A nanobody against a VRR-NUC domain-containing protein

The starting design was a 126-residue nanobody that sat with its CDR3 along an exposed strand of the target, a VRR-NUC domain-containing protein from a marine sediment metagenome, and its CDR2 against the neighbouring helix. All structures and binding effects described here were computed, not measured.

Target sequence: MPKQGPEYRFRTRLCRRFDWAGYVAVKCAGSRPFDLIVMKGGYVAAVELKALGEDISPEQRSMQVRLAEQAGIDLILLRQYPRGRVLAVSLLEGDLSERGLQMLIEVLEGFLVDE

Starting nanobody: QVQLVESGGGLVQAGGSLRLSCAASGRTSSIENVGWFRQAPGKEREIVGAIWWRVGKTYYADSVRGRVTISRDYAQNTVYLQMNSLKPEDTAVYYCAATRPLIFGGDYEPSIFDYWGQGTQVTVSS

Here is the predicted structure of the unmutated complex.
Amino acid sequence: MPKQGPEYRFRTRLCRRFDWAGYVAVKCAGSRPFDLIVMKGGYVAAVELKALGEDISPEQRSMQVRLAEQAGIDLILLRQYPRGRVLAVSLLEGDLSERGLQMLIEVLEGFLVDE
Amino acid sequence: QVQLVESGGGLVQAGGSLRLSCAASGRTSSIENVGWFRQAPGKEREIVGAIWWRVGKTYYADSVRGRVTISRDYAQNTVYLQMNSLKPEDTAVYYCAATRPLIFGGDYEPSIFDYWGQGTQVTVSS
Repeated sequence: MPKQGPEYRFRTRLCRRFDWAGYVAVKCAGSRPFDLIVMKGGYVAAVELKALGEDISPEQRSMQVRLAEQAGIDLILLRQYPRGRVLAVSLLEGDLSERGLQMLIEVLEGFLVDE
Repeated sequence: QVQLVESGGGLVQAGGSLRLSCAASGRTSSIENVGWFRQAPGKEREIVGAIWWRVGKTYYADSVRGRVTISRDYAQNTVYLQMNSLKPEDTAVYYCAATRPLIFGGDYEPSIFDYWGQGTQVTVSS
């Protein structure tokens, strides 16, 4: 069996954090088209997860952007950063939605304290 | 793409106050975080504090907590650093920096920030 890697641990911790914050987090099979779909109270967002040293290929990014725009949902990249930090950025052009910003605060504020 | 210009530096007596400004121009709609850093001679650049541009949430380094305030003027695309009770150890070049990601977890390293101003000198005399 494959050993657990940094992305598996990062994904697992984030899924628990989404659940703690009251979000339904659906892991997409084979991480396609996204790593996660998260939902709460009528809000839906696509979430892509990158552990240390991982990047999104230009082709993957273009496909994911098209799908998120077609679905009318946020597309958010959560990037692991050293010492338990997380960088969060919208992959869509323009500002992250107000509801998406609210979600990021609900899920990620205090995340490192729980470690 | 984004240009940052600091102003307001100068010479001030210990115990005094100073307000620095950071004017942003260019494609500023993509920026979510603005930070103030400082670098004293012979030292590495260190965080002073940061502000989430749209929300106004602030972070302050422990070394300056209680003595500085970061604020923004949304209409003027400007971020301010108000410094009070200045000490000689506050002497440094102060830099404004900006980046697109939101940062969770507290530590604000220079490497996270994509855009930098030229810096403004603050000198605190005893």

Numbering runs sequentially along each chain, with no antibody scheme. In CDR3, the backbones of L102 and F104 hydrogen-bonded to target A88 and V86, and the F104 ring lay against target A88, L104 and L108. Binder R100 and I103 rested on the strand, while binder D107 and E109 formed salt bridges with the target's R83 and R85 patch. In CDR2, W52, R54 and V55 covered target I105 and L101, and K57 paired with target E109. Each variant was made from the best design so far, the template, and compared with it.

With I103L, the nanobody was predicted to grip the target about as well as before. Isoleucine at this CDR3 position lay on target L87; leucine kept that contact and also reached R85, while binder D107 lost its salt bridge to target R83. Either aliphatic side chain seemed to suit the strand's surface, and the template stayed as it was.

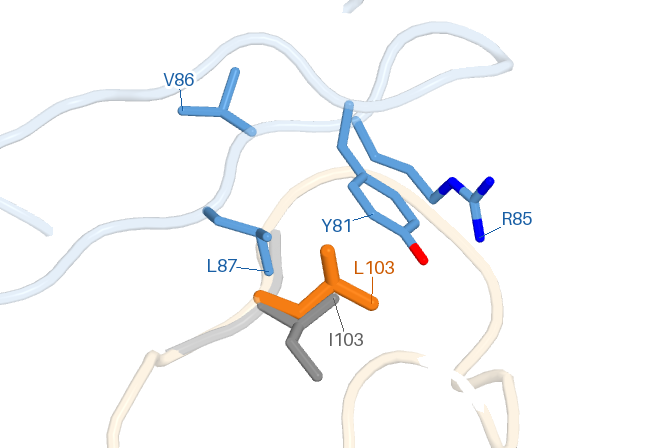
I103L, with the old side chain in gray, the new one in orange, and target Y81, R85, V86 and L87 in blue. These views use one predicted model apiece and draw its polar contacts as dashes; the text goes by what most predictions agree on, which may be fewer bonds.

For S29N+L102G+I103R, computed affinity fell steeply. The variant could not be placed reliably on the target, so there were no new contacts to read. Besides the CDR1 change at 29, it put a flexible glycine where the backbone paired with target A88 and a charge over target L87, either of which might have unsettled CDR3.

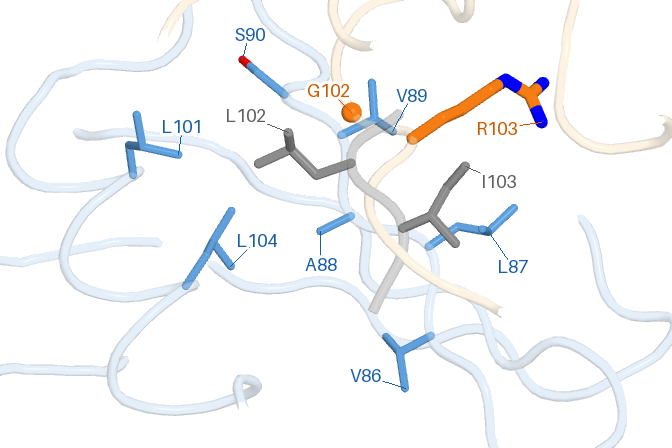
L102G and I103R laid onto the earlier design's pose, with target V86 to S90, L101 and L104.

S29N on its own was modelled as an equivalent binder. Serine only grazed target D95, and asparagine did little more with G94 and D95. Binder D107 again lost its bridge to target R83 at no evident cost. This pointed to the CDR3 mutations as the likely source of the preceding loss.

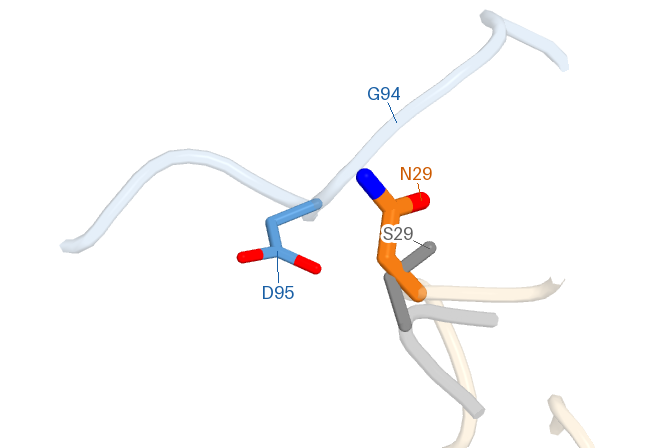
S29N beside target G94 and D95.

For R100Y+F104I+D107Q, the predicted result was a large loss of binding, with no dependable placement on the target. In the template, R100 hydrogen-bonded to the backbone of target S90 and L92, F104 lay between strand and helix, and D107 engaged target R83 and R85. With all these CDR3 residues replaced together, the blame could not be assigned.

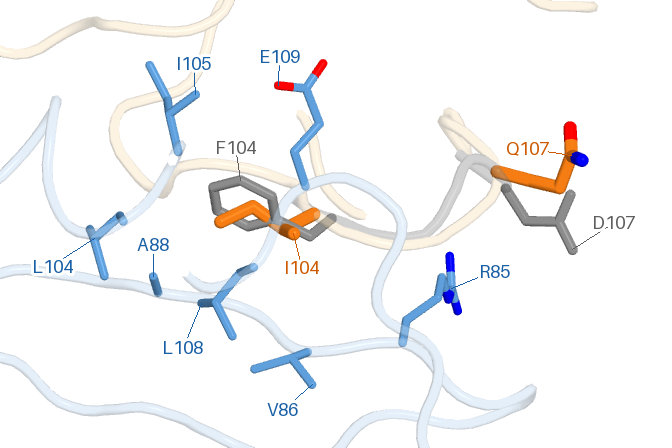
F104I and D107Q, with target R85, V86, A88, L104 and L108.

With L102F, the modelled grip was about the same. The backbone bond to target A88 persisted, and the ring added contacts with L101 and L104 on the target helix. There was evidently room for a larger hydrophobic residue, though filling it brought no clear benefit.

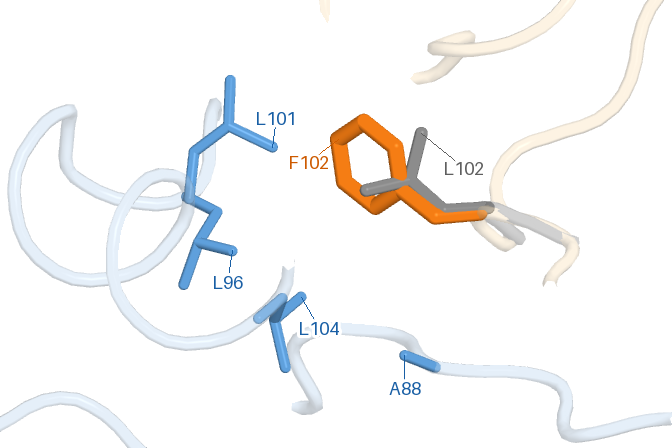
L102F with target A88, L96, L101 and L104.

For S30P+I103L, predicted affinity rose, and this became the template. In CDR1, S30 had made no steady contact, whereas proline settled against target G94. L103 spread over target Y81, R85 and L87. Binder E109 gained a hydrogen bond to target Y81 and binder I112 reached L87, although the D107 bridge to target R83 went. Since I103L alone had been neutral, the proline probably made the difference, by itself or with the leucine, perhaps by stiffening CDR1 against the target loop.

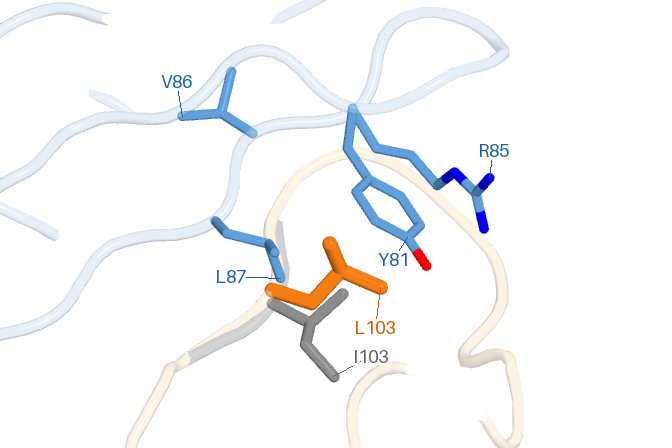
I103L with target Y81, R85, V86 and L87.

N33T was computed to be an improved binder and was carried forward. Neither residue at this CDR1 position held a steady contact with the target, and the only addition was between binder F104 and target E109. The contacts did not really explain the gain; an indirect effect on loop shape was possible.

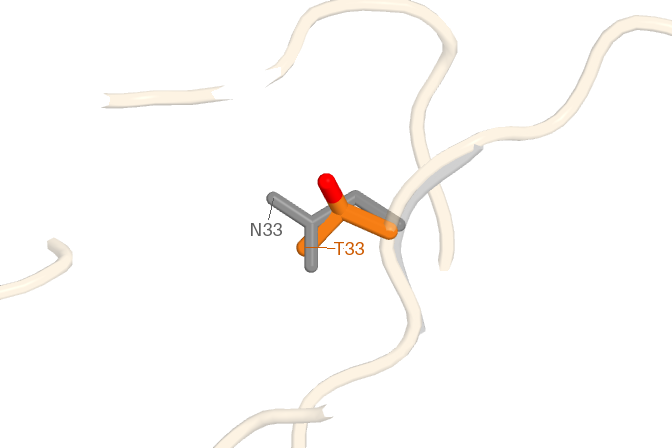
N33T, with no target residue close enough to be drawn.

For W52F+P101Y+E109P, the result was a predicted gain in binding, and all three mutations entered the template. In CDR2, F52 covered target I105 as tryptophan had, and in CDR3, Y101 took over proline's contacts with target L87 and V89. Binder P109 gave up the glutamate's salt bridges to target R83 and R85 and leaned on Y81 instead. Binder L102 also reached target L101, while F104 lost touch with target A88 and E109. No single mutation could be credited, but those salt bridges appeared dispensable.

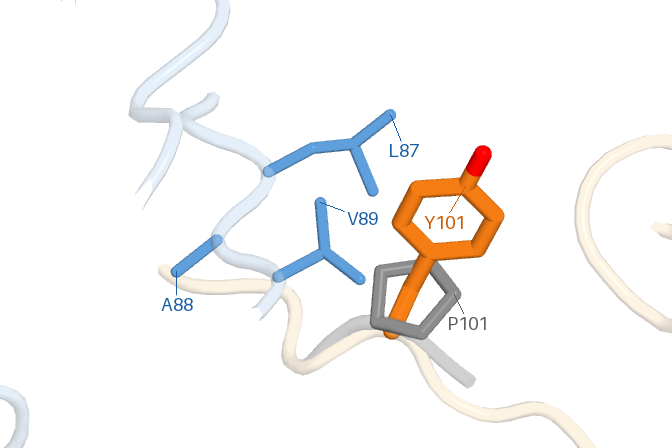
P101Y with target L87, A88 and V89.

With F104V, the nanobody was expected to grip far worse. Phenylalanine had lain against target L104, I105 and L108 with its backbone bonded to V86. Valine touched only target L108 and L112 and lost the backbone bond, and binder S111 lost its hydrogen bond to target Y81. A short, branched side chain apparently could not span the space between strand and helix.

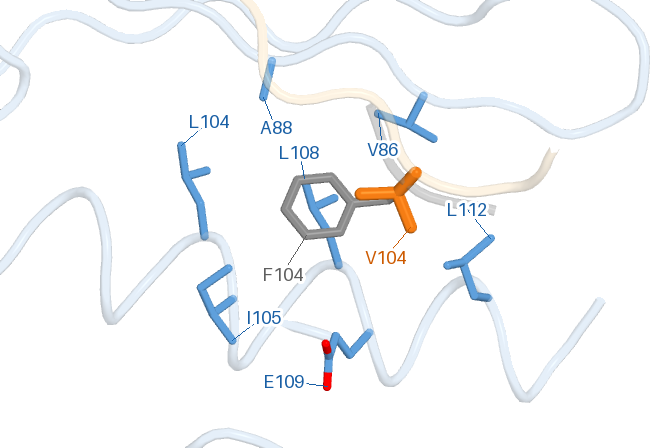
F104V with target V86, L104, I105, L108 and L112.

For G105K, computed affinity fell. This CDR3 glycine had skimmed target R83 to R85, F111 and L112. Lysine made a contact with target L112, but the S111 bond to target Y81 disappeared. The loop may have needed glycine's flexibility, or a positive charge may have been unwelcome near the target's arginines.

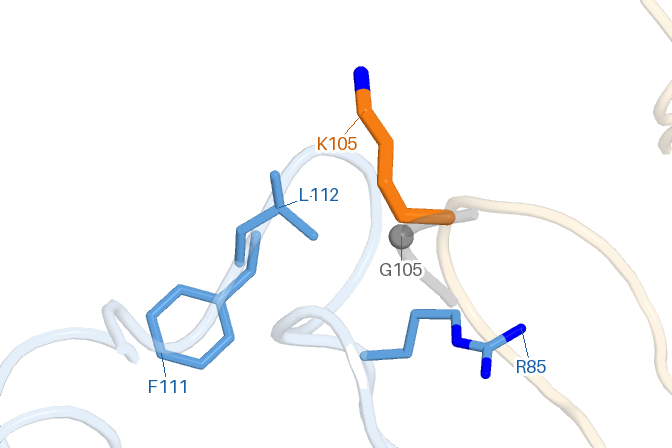
G105K with target R85, F111 and L112.

D107Q came out as an equivalent binder in the prediction. By now D107 held target R85 only through a backbone hydrogen bond, which glutamine preserved, so the negative charge seemed to contribute little.

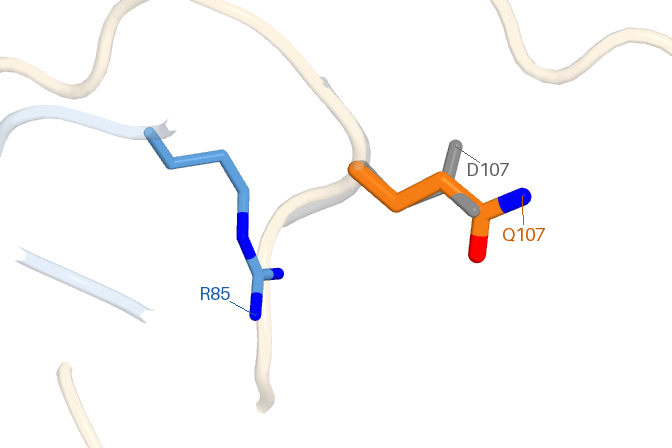
D107Q beside target R85.

For L102F+F104A, the modelled result was a loss of binding relative to the template. Both positions kept their backbone bonds to the strand. Alanine retained target L108 but gave up L104 and I105, while F102 covered target A88, L101 and L104. The new ring may have partly filled the vacated space, but it did not appear to replace the one at 104.

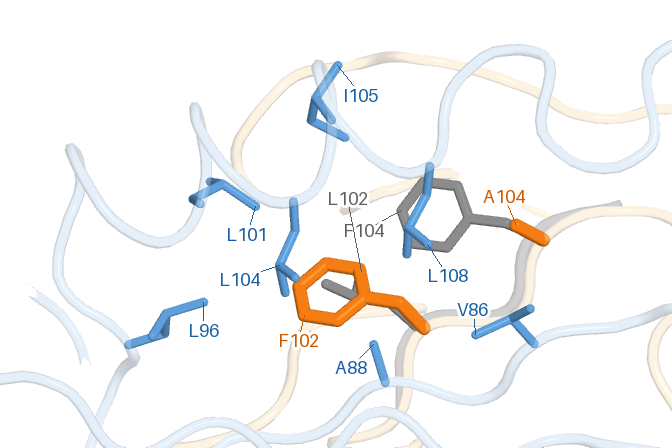
L102F and F104A, with target V86, A88, L101, L104, I105 and L108.

With Y101N+L102M, the predicted grip was essentially unchanged. Asparagine still lay over target L87 and V89, and methionine kept both the backbone bond to target A88 and the contact with target L101. Both positions looked tolerant. The S111 bond to target Y81 was lost here too, so its absence alone was unlikely to explain the earlier losses.

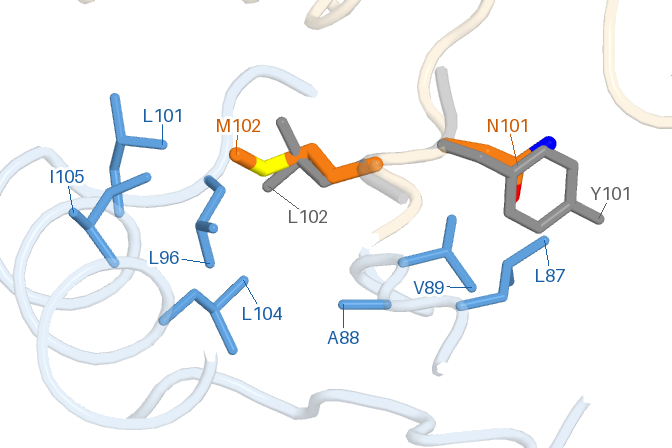
Y101N and L102M, with target L87, A88, V89 and L101.

For P30S+L103I, which restored two starting residues, computed affinity dropped. Serine made a backbone hydrogen bond to target D95 in place of proline's contact with G94, and binder S29 lost its own bond to D95. Isoleucine kept target L87 but not R85. A new salt bridge from D107 to target R85 and relief of the like-charge approach between binder E32 and target D95 did not compensate, which fitted a useful role for the proline.

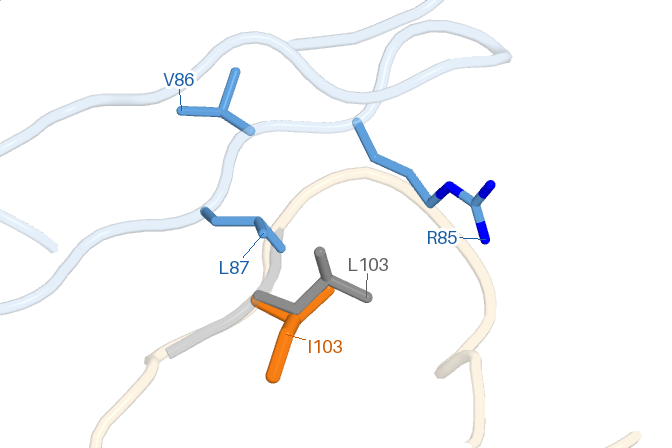
L103I with target R85, V86 and L87.

F104L was modelled as a severely impaired binder. Leucine kept the backbone bond to target V86, yet like valine it touched target L108 and L112 and left L104 and I105. Binder L103 also slipped off target R85, and S111 off Y81. Hydrophobicity and backbone pairing were apparently not enough, which suggested that the size and flat shape of the ring mattered.

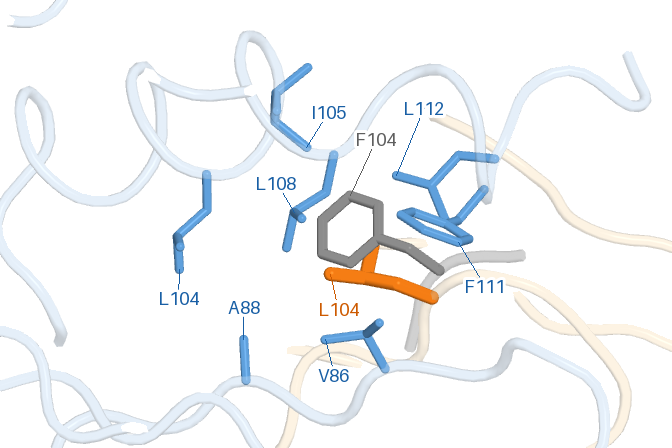
F104L with target V86, L104, I105, L108 and L112.

For D107R, predicted binding was on a par with the template. The backbone bond to target R85 survived, although binder K57 lost its salt bridge to target E109. Tolerance of a charge reversal beside a target arginine supported the view that position 107 worked through its main chain.

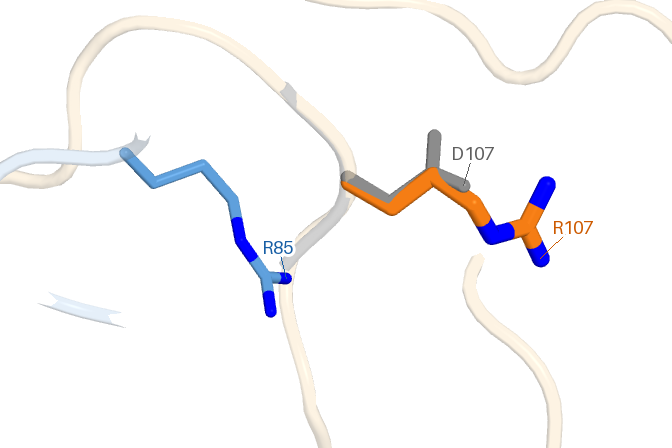
D107R beside target R85.

With S29H+F104A+G106W, the computed grip was far worse. Histidine kept the hydrogen bond to target D95 and also lay against it, but binder P30 left target G94. A104 lost the backbone bond to target V86 and shifted from L104 and I105 toward E109 and L112, keeping L108. In CDR3, G106 had brushed target R85, and tryptophan found no steady partner. Removing the F104 ring was the likeliest cause, though the other mutations may have contributed.

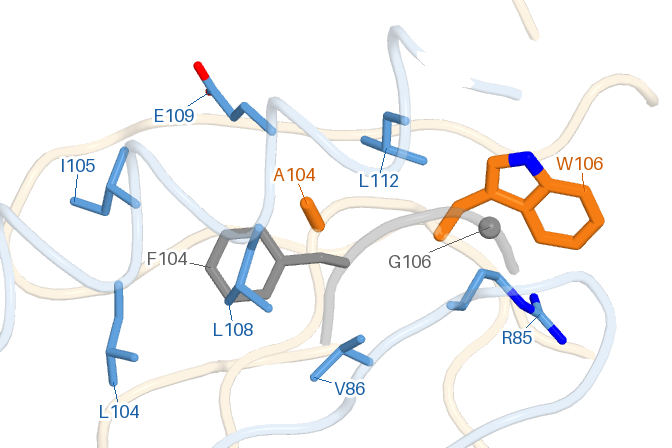
F104A and G106W, with target R85, V86, L104, L108 and L112.

For P30S+Y101L, predicted affinity fell. Leucine preserved tyrosine's contacts with target L87 and V89, whereas serine lost target G94 and only brushed D95. The mutations were not separated, but position 101 had accepted other residues and both variants that removed P30 had lost ground, so suspicion fell on the serine.

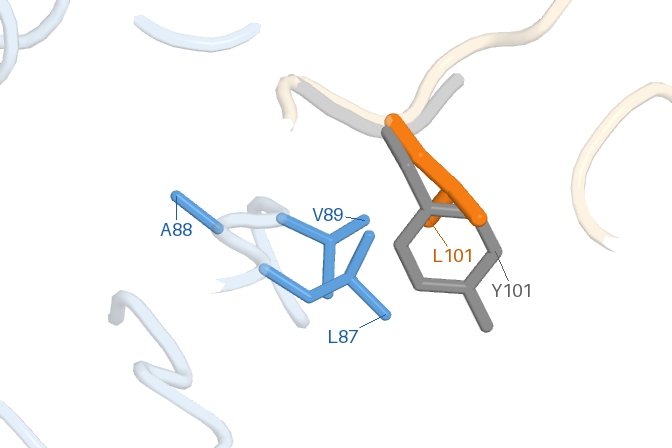
Y101L with target L87, A88 and V89.

The best design overall was therefore S30P+N33T+W52F+P101Y+I103L+E109P. It was predicted to bind far better than the starting nanobody, and its interface was modelled with confidence.

Final sequence: QVQLVESGGGLVQAGGSLRLSCAASGRTSPIETVGWFRQAPGKEREIVGAIFWRVGKTYYADSVRGRVTISRDYAQNTVYLQMNSLKPEDTAVYYCAATRYLLFGGDYPPSIFDYWGQGTQVTVSS

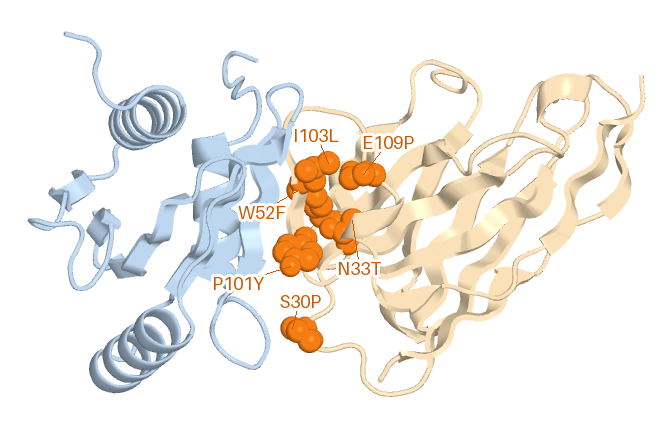
The whole final complex, with the target in pale blue, the nanobody in pale orange and the side chains that differ from the start as orange spheres.

The predictions favored a binder that paired its CDR3 backbone with target V86 and A88 and set a phenylalanine at 104 against target L104, I105 and L108. Around that anchor, binder position 102 accepted leucine, methionine or phenylalanine, 103 suited an aliphatic residue over target L87, and 101 and 107 were permissive. In CDR1 they favored proline at 30 against target G94 and, for less clear reasons, threonine at 33. The best design also kept hydrophobic CDR2 residues on the target helix, R100 on the strand, and P109 and I112 on target Y81, though none of these was tested alone. Salt bridges to target R83 and R85 appeared optional. The changes to avoid were a smaller aliphatic residue at binder 104, lysine in place of G105, glycine at 102 together with arginine at 103, and probably the loss of P30.